The target was the head-tail connector protein of Bacillus mycoides, or possibly one domain of it: MKDMLLQDVKSRLRITWDDEDAQLIKTIERGKAYLQNLCGTSFSFEQEDQVKQLLIERCRYEYNNALEDFEKNFRGELQRFIIDAALKERSKNETIQRNIS

The starting design was a 63-residue minibinder: DEESEEKAFRKILKLLKKVRKFVKEKEFQERLQGILDNIDKLSTEEIADKLKEIIDSVEKANQ

Structure prediction before any mutation:
Amino acid sequence: MKDMLLQDVKSRLRITWDDEDAQLIKTIERGKAYLQNLCGTSFSFEQEDQVKQLLIERCRYEYNNALEDFEKNFRGELQRFIIDAALKERSKNETIQRNIS
Amino acid sequence: DEESEEKAFRKILKLLKKVRKFVKEKEFQERLQGILDNIDKLSTEEIADKLKEIIDSVEKANQ
Repeated sequence: MKDMLLQDVKSRLRITWDDEDAQLIKTIERGKAYLQNLCGTSFSFEQEDQVKQLLIERCRYEYNNALEDFEKNFRGELQRFIIDAALKERSKNETIQRNIS
Repeated sequence: DEESEEKAFRKILKLLKKVRKFVKEKEFQERLQGILDNIDKLSTEEIADKLKEIIDSVEKANQ
């Protein structure tokens, strides 16, 4: 079964072979868990947005045995992402409120 | 130093888990937006300090 996110990660890494797909799927799932735990919320990772790009970059760092450097290199982006995610949760609630009235 | 930055980052993560309790309050949203608007000018320690001040203020008001 083809996973669009798997194909996006493989494209970013320039991987054209399938032998590592099981490993890459696990890397993707670890990345999803990491980002969702940081924000305390779930994402679909289907939108072309910041959270998808952070996932792909984390997968790249892990694939290249550099995962310990990901937070150091992306600390600013992660701080911005987490704060923005909290504010977007507020805006989502306000939109739902207006639609009900 | 890097150890201090990492500690401050972890403090930010803990404080932001509390943020969801207060996201509906307009004053909190405005102050949090203020942090975001200036985030490139703030150190990690300054962000953590500002978050704690906001959370403490809101927790006091809600008691």

The site was mostly helical, with greasy side chains (Leu38, Leu78, Ile82, Ile83, Leu87) set among charged ones (Glu71, Lys72, Arg75, Arg80, Asp84, Arg90). The binder met it mainly with its first two helices, while Thr44 on its third reached the target's Gln79. Every structure and binding outcome here was computed, not measured. Each mutant was compared with the reference, the best design up to that point.

## Mutant 1: E6D

The bottom line on E6D was no real change in predicted binding. Glu6, on the binder's first helix, had formed a salt bridge with the target's Arg75. The shorter aspartate lost it and stayed near the like-charged target Glu71, so that bridge seemed dispensable. The starting design remained the reference.

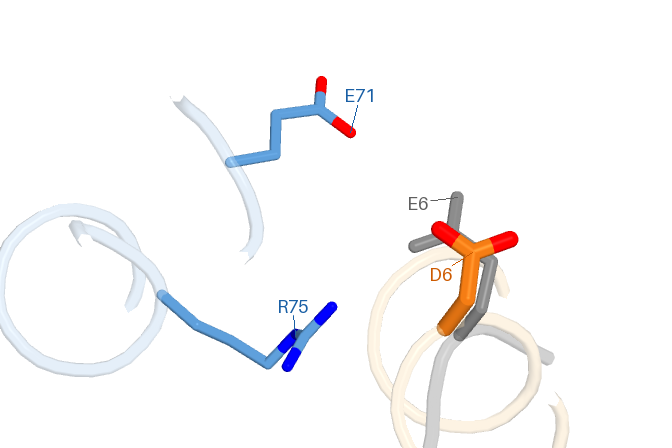
E6D beside the target's Glu71 and Arg75, with the old side chain in gray, the new one in orange and target residues in blue. Each close-up shows one of several predicted models, with close polar atoms joined by dashes; the discussion ignores those that don't recur across predictions.

## Mutant 2: E2D, F9E, V19E

Together, E2D, F9E and V19E were predicted to leave the binder far less able to bind, with no reliable pose. All lay on helix 1. Glu2 had paired with the target's Arg75, Val19 had grazed its Ala86, and Phe9 had rested against its Glu71, Arg75, Leu78 and Gln79. Putting a charge in the ring's place was a plausible culprit, though not an isolated one.

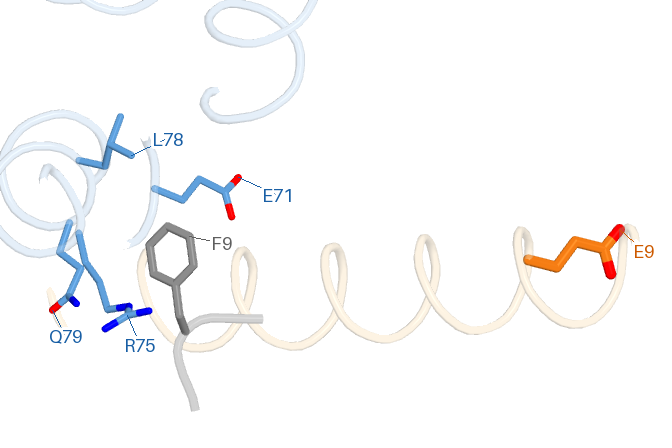
F9E laid onto the earlier design's pose, with the target's Glu71, Arg75, Leu78 and Gln79.

## Mutant 3: F9Y, L36F, D40N

With F9Y, L36F and D40N, modelled binding was much looser, and the binder could not be placed with confidence. Position 9 gained a hydroxyl. On helix 2, a bulky ring replaced Leu36, which had lain against the target's Arg80, Ile83 and Asp84, and position 40 lost the charge that paired with Arg80. Any of these could have hurt.

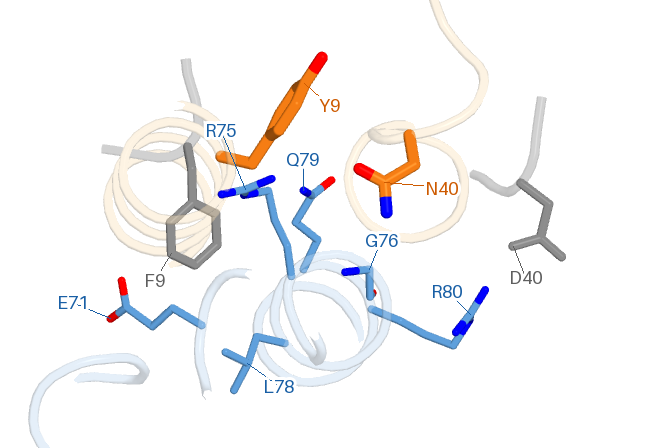
F9Y and D40N laid onto the earlier design's pose, with target residues including Glu71, Leu78, Gln79 and Arg80.

## Mutant 4: I47M

I47M neither raised nor lowered the predicted affinity appreciably. On helix 3, methionine settled against the target's Gln79 and Ile83, which isoleucine had only brushed, but the binder's Thr44 lost its hydrogen bond to Gln79. Gain and loss may have cancelled, and Ile47 stayed.

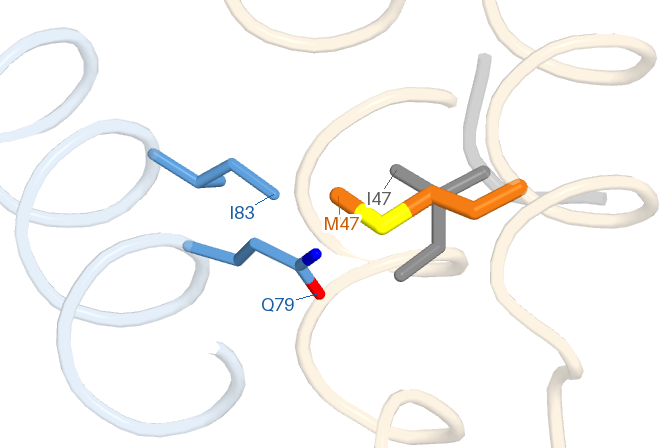
I47M with the target's Gln79 and Ile83.

## Mutant 5: V23I

For V23I, the computed verdict was essentially unaffected binding. Val23, in the loop after helix 1, had leaned on the target's Arg90. Isoleucine, though larger, hardly reached it, suggesting that little depended on this contact. Valine was retained.

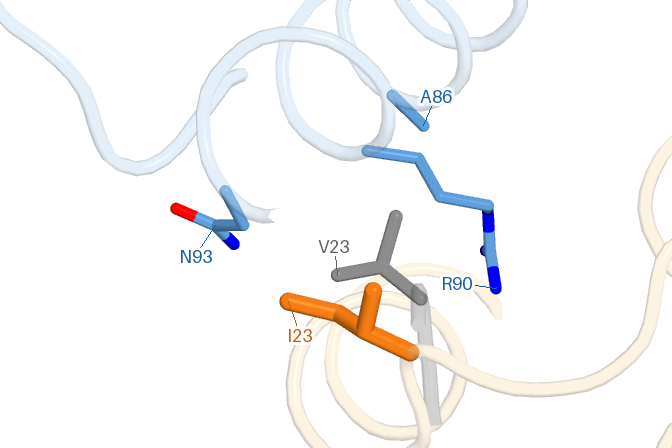
V23I with the target's Ala86, Arg90 and Asn93.

## Mutant 6: F9A

F9A was expected to leave the binder far less able to hold the target. No trustworthy pose remained once the ring lying against the target's Leu78 and its neighbors shrank to a methyl group. As a lone mutation, this pointed to Phe9 as an anchor.

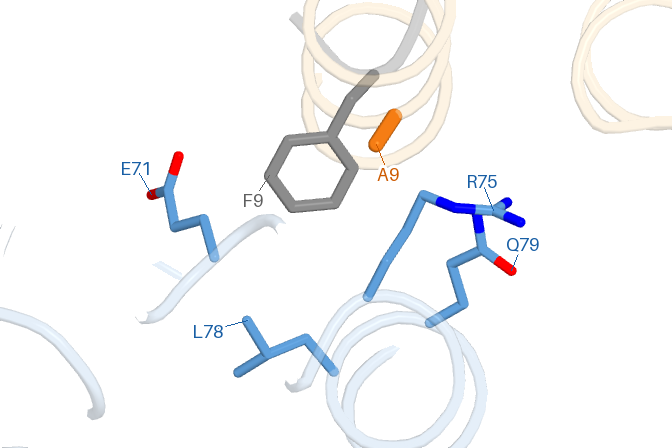
F9A with the target's Glu71, Arg75, Leu78 and Gln79.

## Mutant 7: F9Y, L36K, I39Q

The mutant carrying F9Y, L36K and I39Q was predicted to bind more loosely, and its pose was uncertain. Ile39, on helix 2, had sat against the target's Gln79 and Arg80. All three packing residues became more polar, which may have made them costlier to bury, but their effects could not be separated.

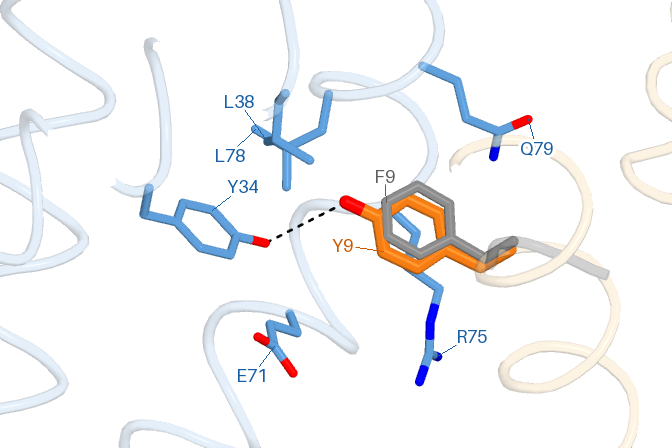
F9Y with target residues including Tyr34, Leu38, Arg75 and Leu78.

## Mutant 8: K17N, L32M, T44Y

K17N, L32M and T44Y sharply lowered the modelled affinity and left no dependable pose. Lys17 had skimmed the target's Asn37, Leu32 had covered its Ile83 and Leu87, and Thr44 had hydrogen-bonded to its Gln79. Tyrosine may have been too large for that last spot, though the other mutations could have contributed.

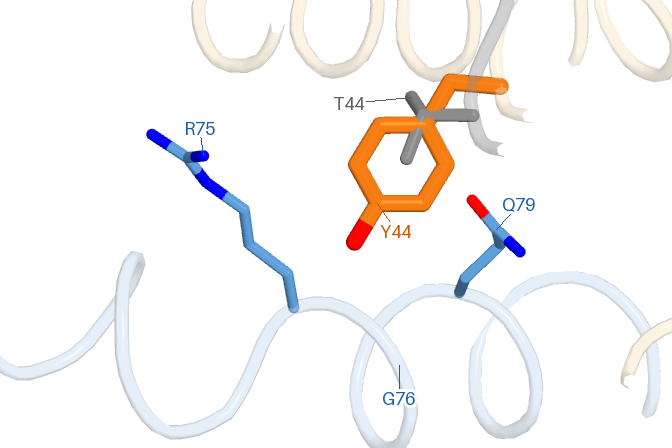
T44Y with the target's Arg75, Gly76 and Gln79.

## Mutant 9: D40P

D40P came down to poorer predicted binding, without a convincing pose. Proline cannot form Asp40's salt bridge with the target's Arg80, and it also lacks the backbone hydrogen that holds a helix together. Either could explain the loss.

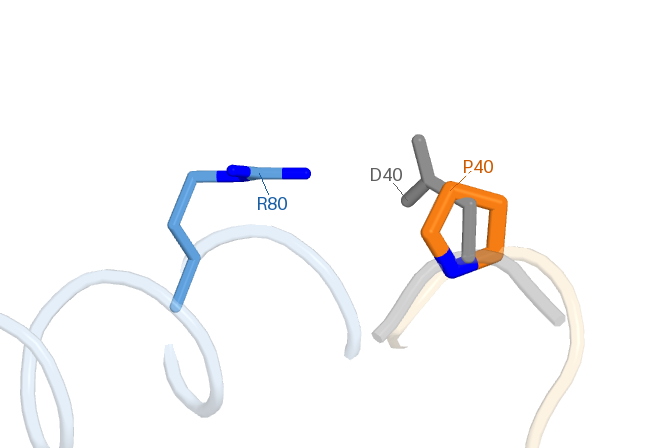
D40P with the target's Arg80.

## Mutant 10: R10K, K17M, L36F

R10K, K17M and L36F left the binder less able to bind in the prediction. Lys10 preserved the salt bridge to the target's Glu71, and Met17 lost a faint touch on its Asn37. Phe36 kept leucine's partners and added the target's Leu87. These contacts did not explain the decline.

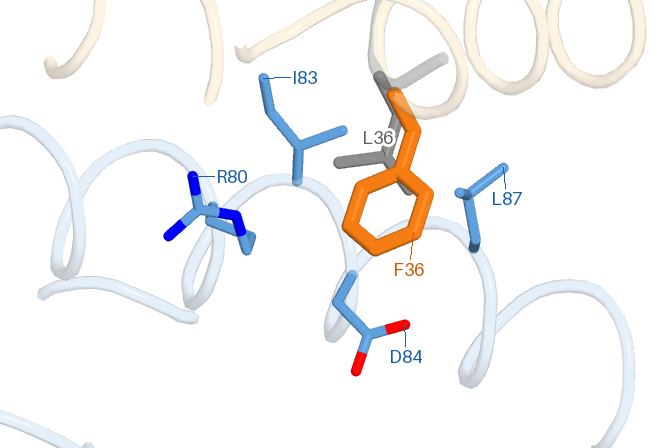
L36F with the target's Arg80, Ile83, Asp84 and Leu87.

## Mutant 11: L13V

With L13V, the binder was predicted to grip more tightly. Valine still met the target's Leu38, but its neighbors gained: the binder's Phe9 now reached Leu38 and Ile82, and its Lys17 hydrogen-bonded to the backbone of the target's Asn37. The smaller side chain probably let helix 1 seat better. This became the reference.

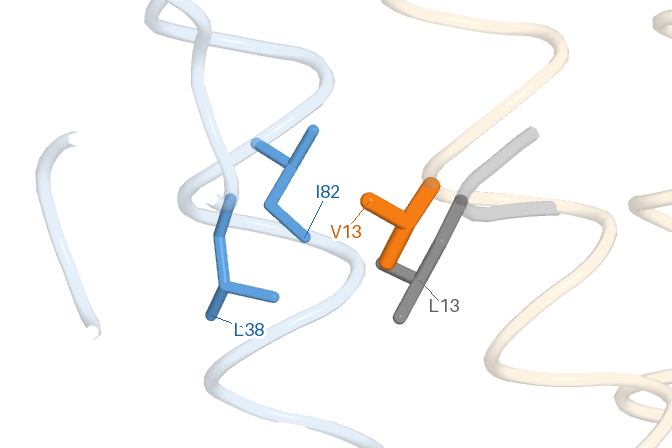
L13V with the target's Leu38 and Ile82.

## Mutant 12: E2D

E2D left the computed affinity about where it was. Near the binder's tip, aspartate formed a salt bridge with the target's Lys72 in place of Arg75, while the binder's Arg20 lost contact with the target's Cys39 and Ala86. Either basic partner seemed to serve, and Glu2 stayed.

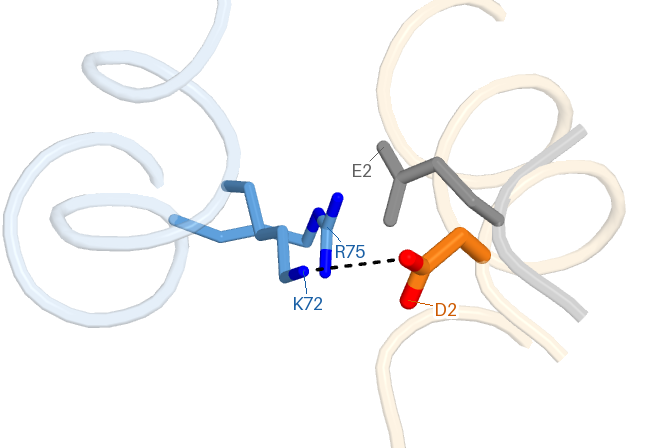
E2D with the target's Lys72 and Arg75.

## Mutant 13: L16Y, L36K, T44S

The net result of L16Y, L36K and T44S was weaker predicted binding. On helix 1, Tyr16 hydrogen-bonded to the target's Cys39 backbone but lost leucine's contact with Ile83. Lys36 paired with the target's Asp84 but also left Ile83, and Ser44 hydrogen-bonded to its Gln79. With the binder's Phe9 slipping off Ile82 as well, the new polar bonds may not have repaid the lost hydrophobic packing.

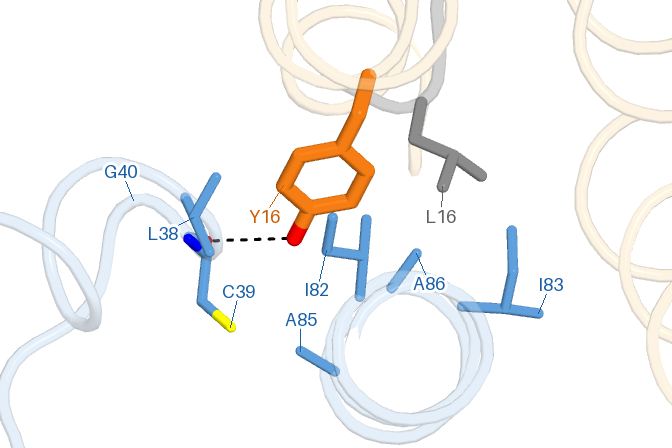
L16Y with target residues including Cys39, Ile82, Ile83 and Ala86.

## Mutant 14: R20K, K24D, Q29R

R20K, K24D and Q29R were expected to leave the binder better able to bind. Lys20 kept the salt bridge to the target's Glu89 and shifted its hydrogen bond from the Cys39 backbone to that of Gly40. In the binder's loop, Asp24 made a backbone hydrogen bond to the target's Arg90, and swapping positive for negative plausibly suited that neighbor. Arg29, on helix 2, traded a hydrogen bond to Arg90 for one to the target's Leu87 backbone, despite sitting near Arg90's like charge. All three entered the reference, with no single one credited.

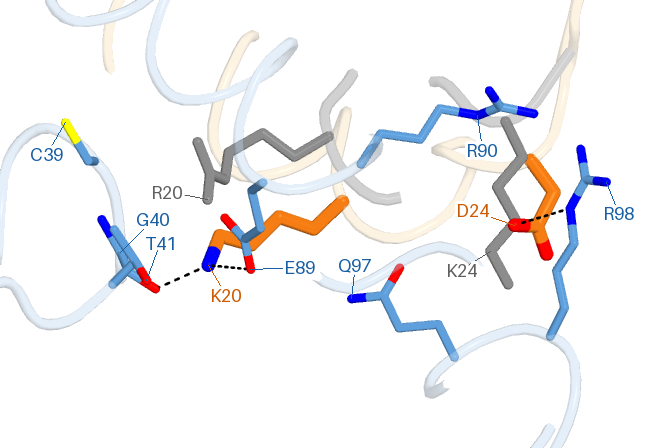
R20K and K24D with target residues including Cys39, Gly40, Glu89 and Arg90.

## Mutant 15: L16M, L36R, D37E

The combination of L16M, L36R and D37E bound more tightly in the model. Met16 still covered the target's Ile82 and Ile83, and position 37 made no lasting contact before or after. Arg36 added a salt bridge to the target's Asp84, though near the like-charged Arg80. Unlike the earlier lysine, it kept the packing on Ile83, which may have mattered. All three were carried forward.

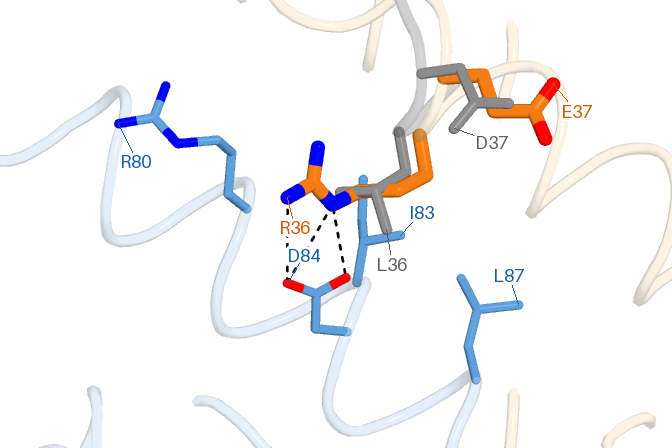
L36R and D37E with the target's Arg80, Ile83, Asp84 and Leu87.

## Mutant 16: E5L, M16L, R29F

E5L, M16L and R29F moved the predicted affinity little in either direction. Leu5 lay more fully against the target's Arg75, and Leu16 matched methionine's contacts. Phe29 replaced a like-charge encounter with packing on the target's Leu87 and Arg90. The extra greasy contact brought no evident net gain, so the reference stood.

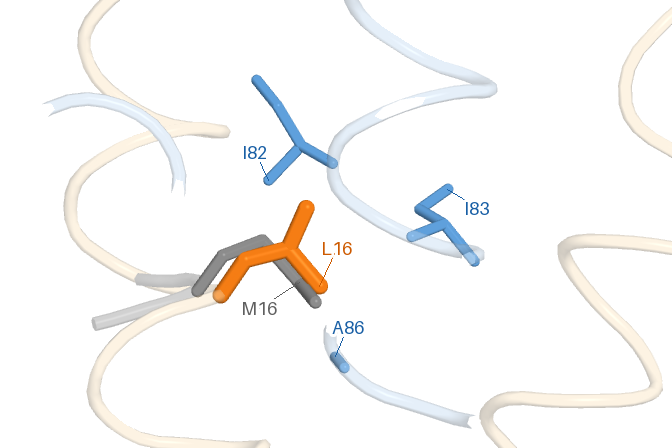
M16L with the target's Ile82, Ile83 and Ala86.

## Mutant 17: E6S, F9L, I47L

Taken together, E6S, F9L and I47L left modelled binding about the same. Leu9 held only the target's Glu71 and Leu78, a smaller footprint than the ring's. However, Ser6 hydrogen-bonded to Glu71, Leu47 packed against the target's Gln79 and Ile83, and the binder's Glu5 took over the Arg75 salt bridge from Glu2. These gains may have offset the loss. None of the mutations was kept.

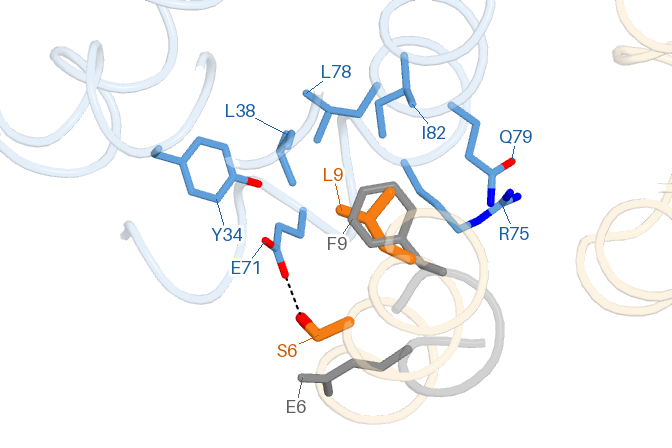
F9L and E6S with target residues including Leu38, Glu71, Arg75 and Leu78.

## Mutant 18: T44S

T44S was predicted to make the binder better able to bind. Serine kept the hydrogen bond to the target's Gln79 and gave up threonine's contact with Arg75. The contacts alone did not explain the gain, though losing a methyl may have eased crowding. It joined the reference, suggesting that mutant 13 had suffered from its other mutations.

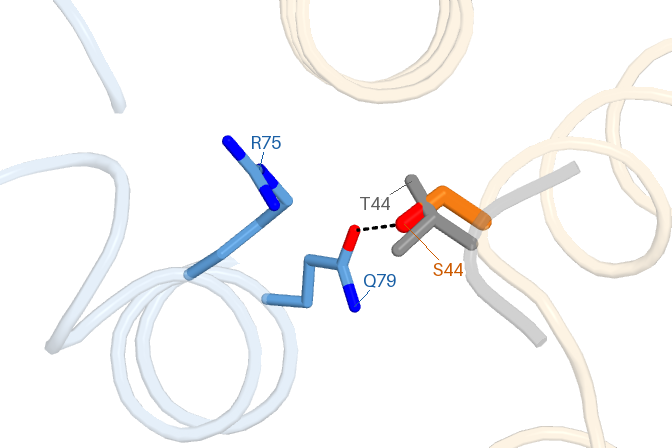
T44S with the target's Arg75 and Gln79.

## Mutant 19: F9L

On its own, F9L was predicted to loosen binding. Leucine touched only the target's Glu71, whereas phenylalanine had also spanned Leu38, Arg75, Leu78, Gln79 and Ile82. Rearranged salt bridges from the binder's Glu2 and Glu5 apparently could not compensate, supporting the idea that the accompanying mutations had masked a loss in mutant 17. Phe9 stayed.

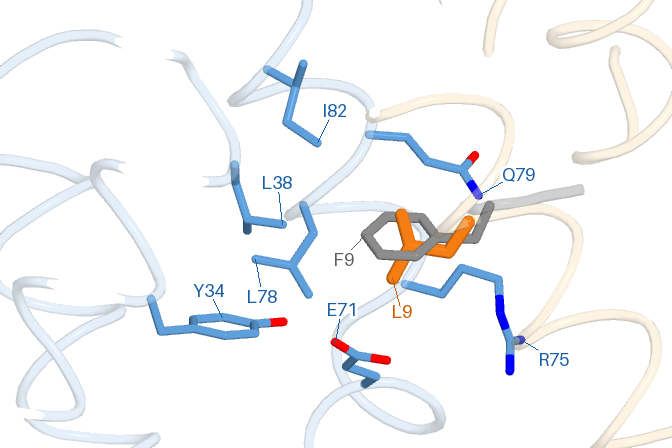
F9L with target residues including Leu38, Glu71, Leu78 and Ile82.

## What the target wants

The best design was mutant 18, which carried L13V, L16M, R20K, K24D, Q29R, L36R, D37E and T44S. It had a confidently modelled interface and was predicted to bind far better than the start.

Its sequence: DEESEEKAFRKIVKLMKKVKKFVDEKEFRERLQGIRENIDKLSSEEIADKLKEIIDSVEKANQ

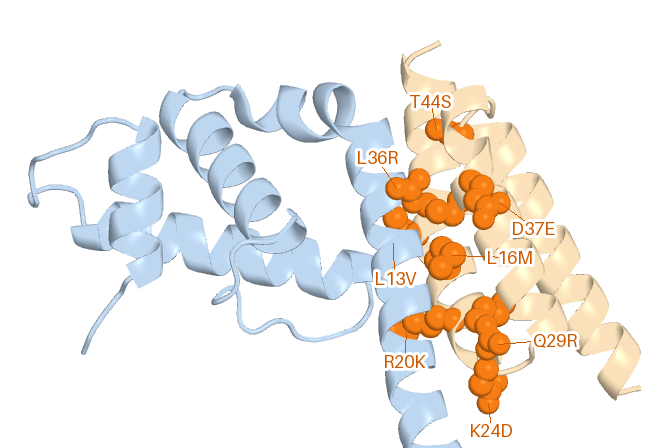
The final complex, with the target in pale blue, the binder in pale orange and side chains that differ from the start as orange spheres.

The predictions favored a hydrophobic center anchored by the binder's Phe9, with the compact Val13 against the target's Leu38. Methionine or leucine at binder position 16, together with Leu32, covered the target's Ile82, Ile83 and Leu87, and Ile39 lay against its Gln79 and Arg80.

Around that center, they favored a small hydroxyl side chain at binder position 44 for the target's Gln79. The best design also paired its Arg10, Lys20, Arg29, Arg36 and Asp40 with the target's Glu71, Glu89, Glu94, Asp84 and Arg80, respectively, and placed Asp24 by Arg90. The individual worth of these charges remained uncertain, and binder positions 2, 6, 23 and 47 tolerated conservative swaps.

The predictions argued most clearly against shrinking Phe9 or putting proline at position 40. More tentatively, since these came only in combinations, they disfavored polar groups at 9, aromatic rings at 16, 36 or 44, and polar bonds bought at the cost of packing on the target's Ile82 and Ile83.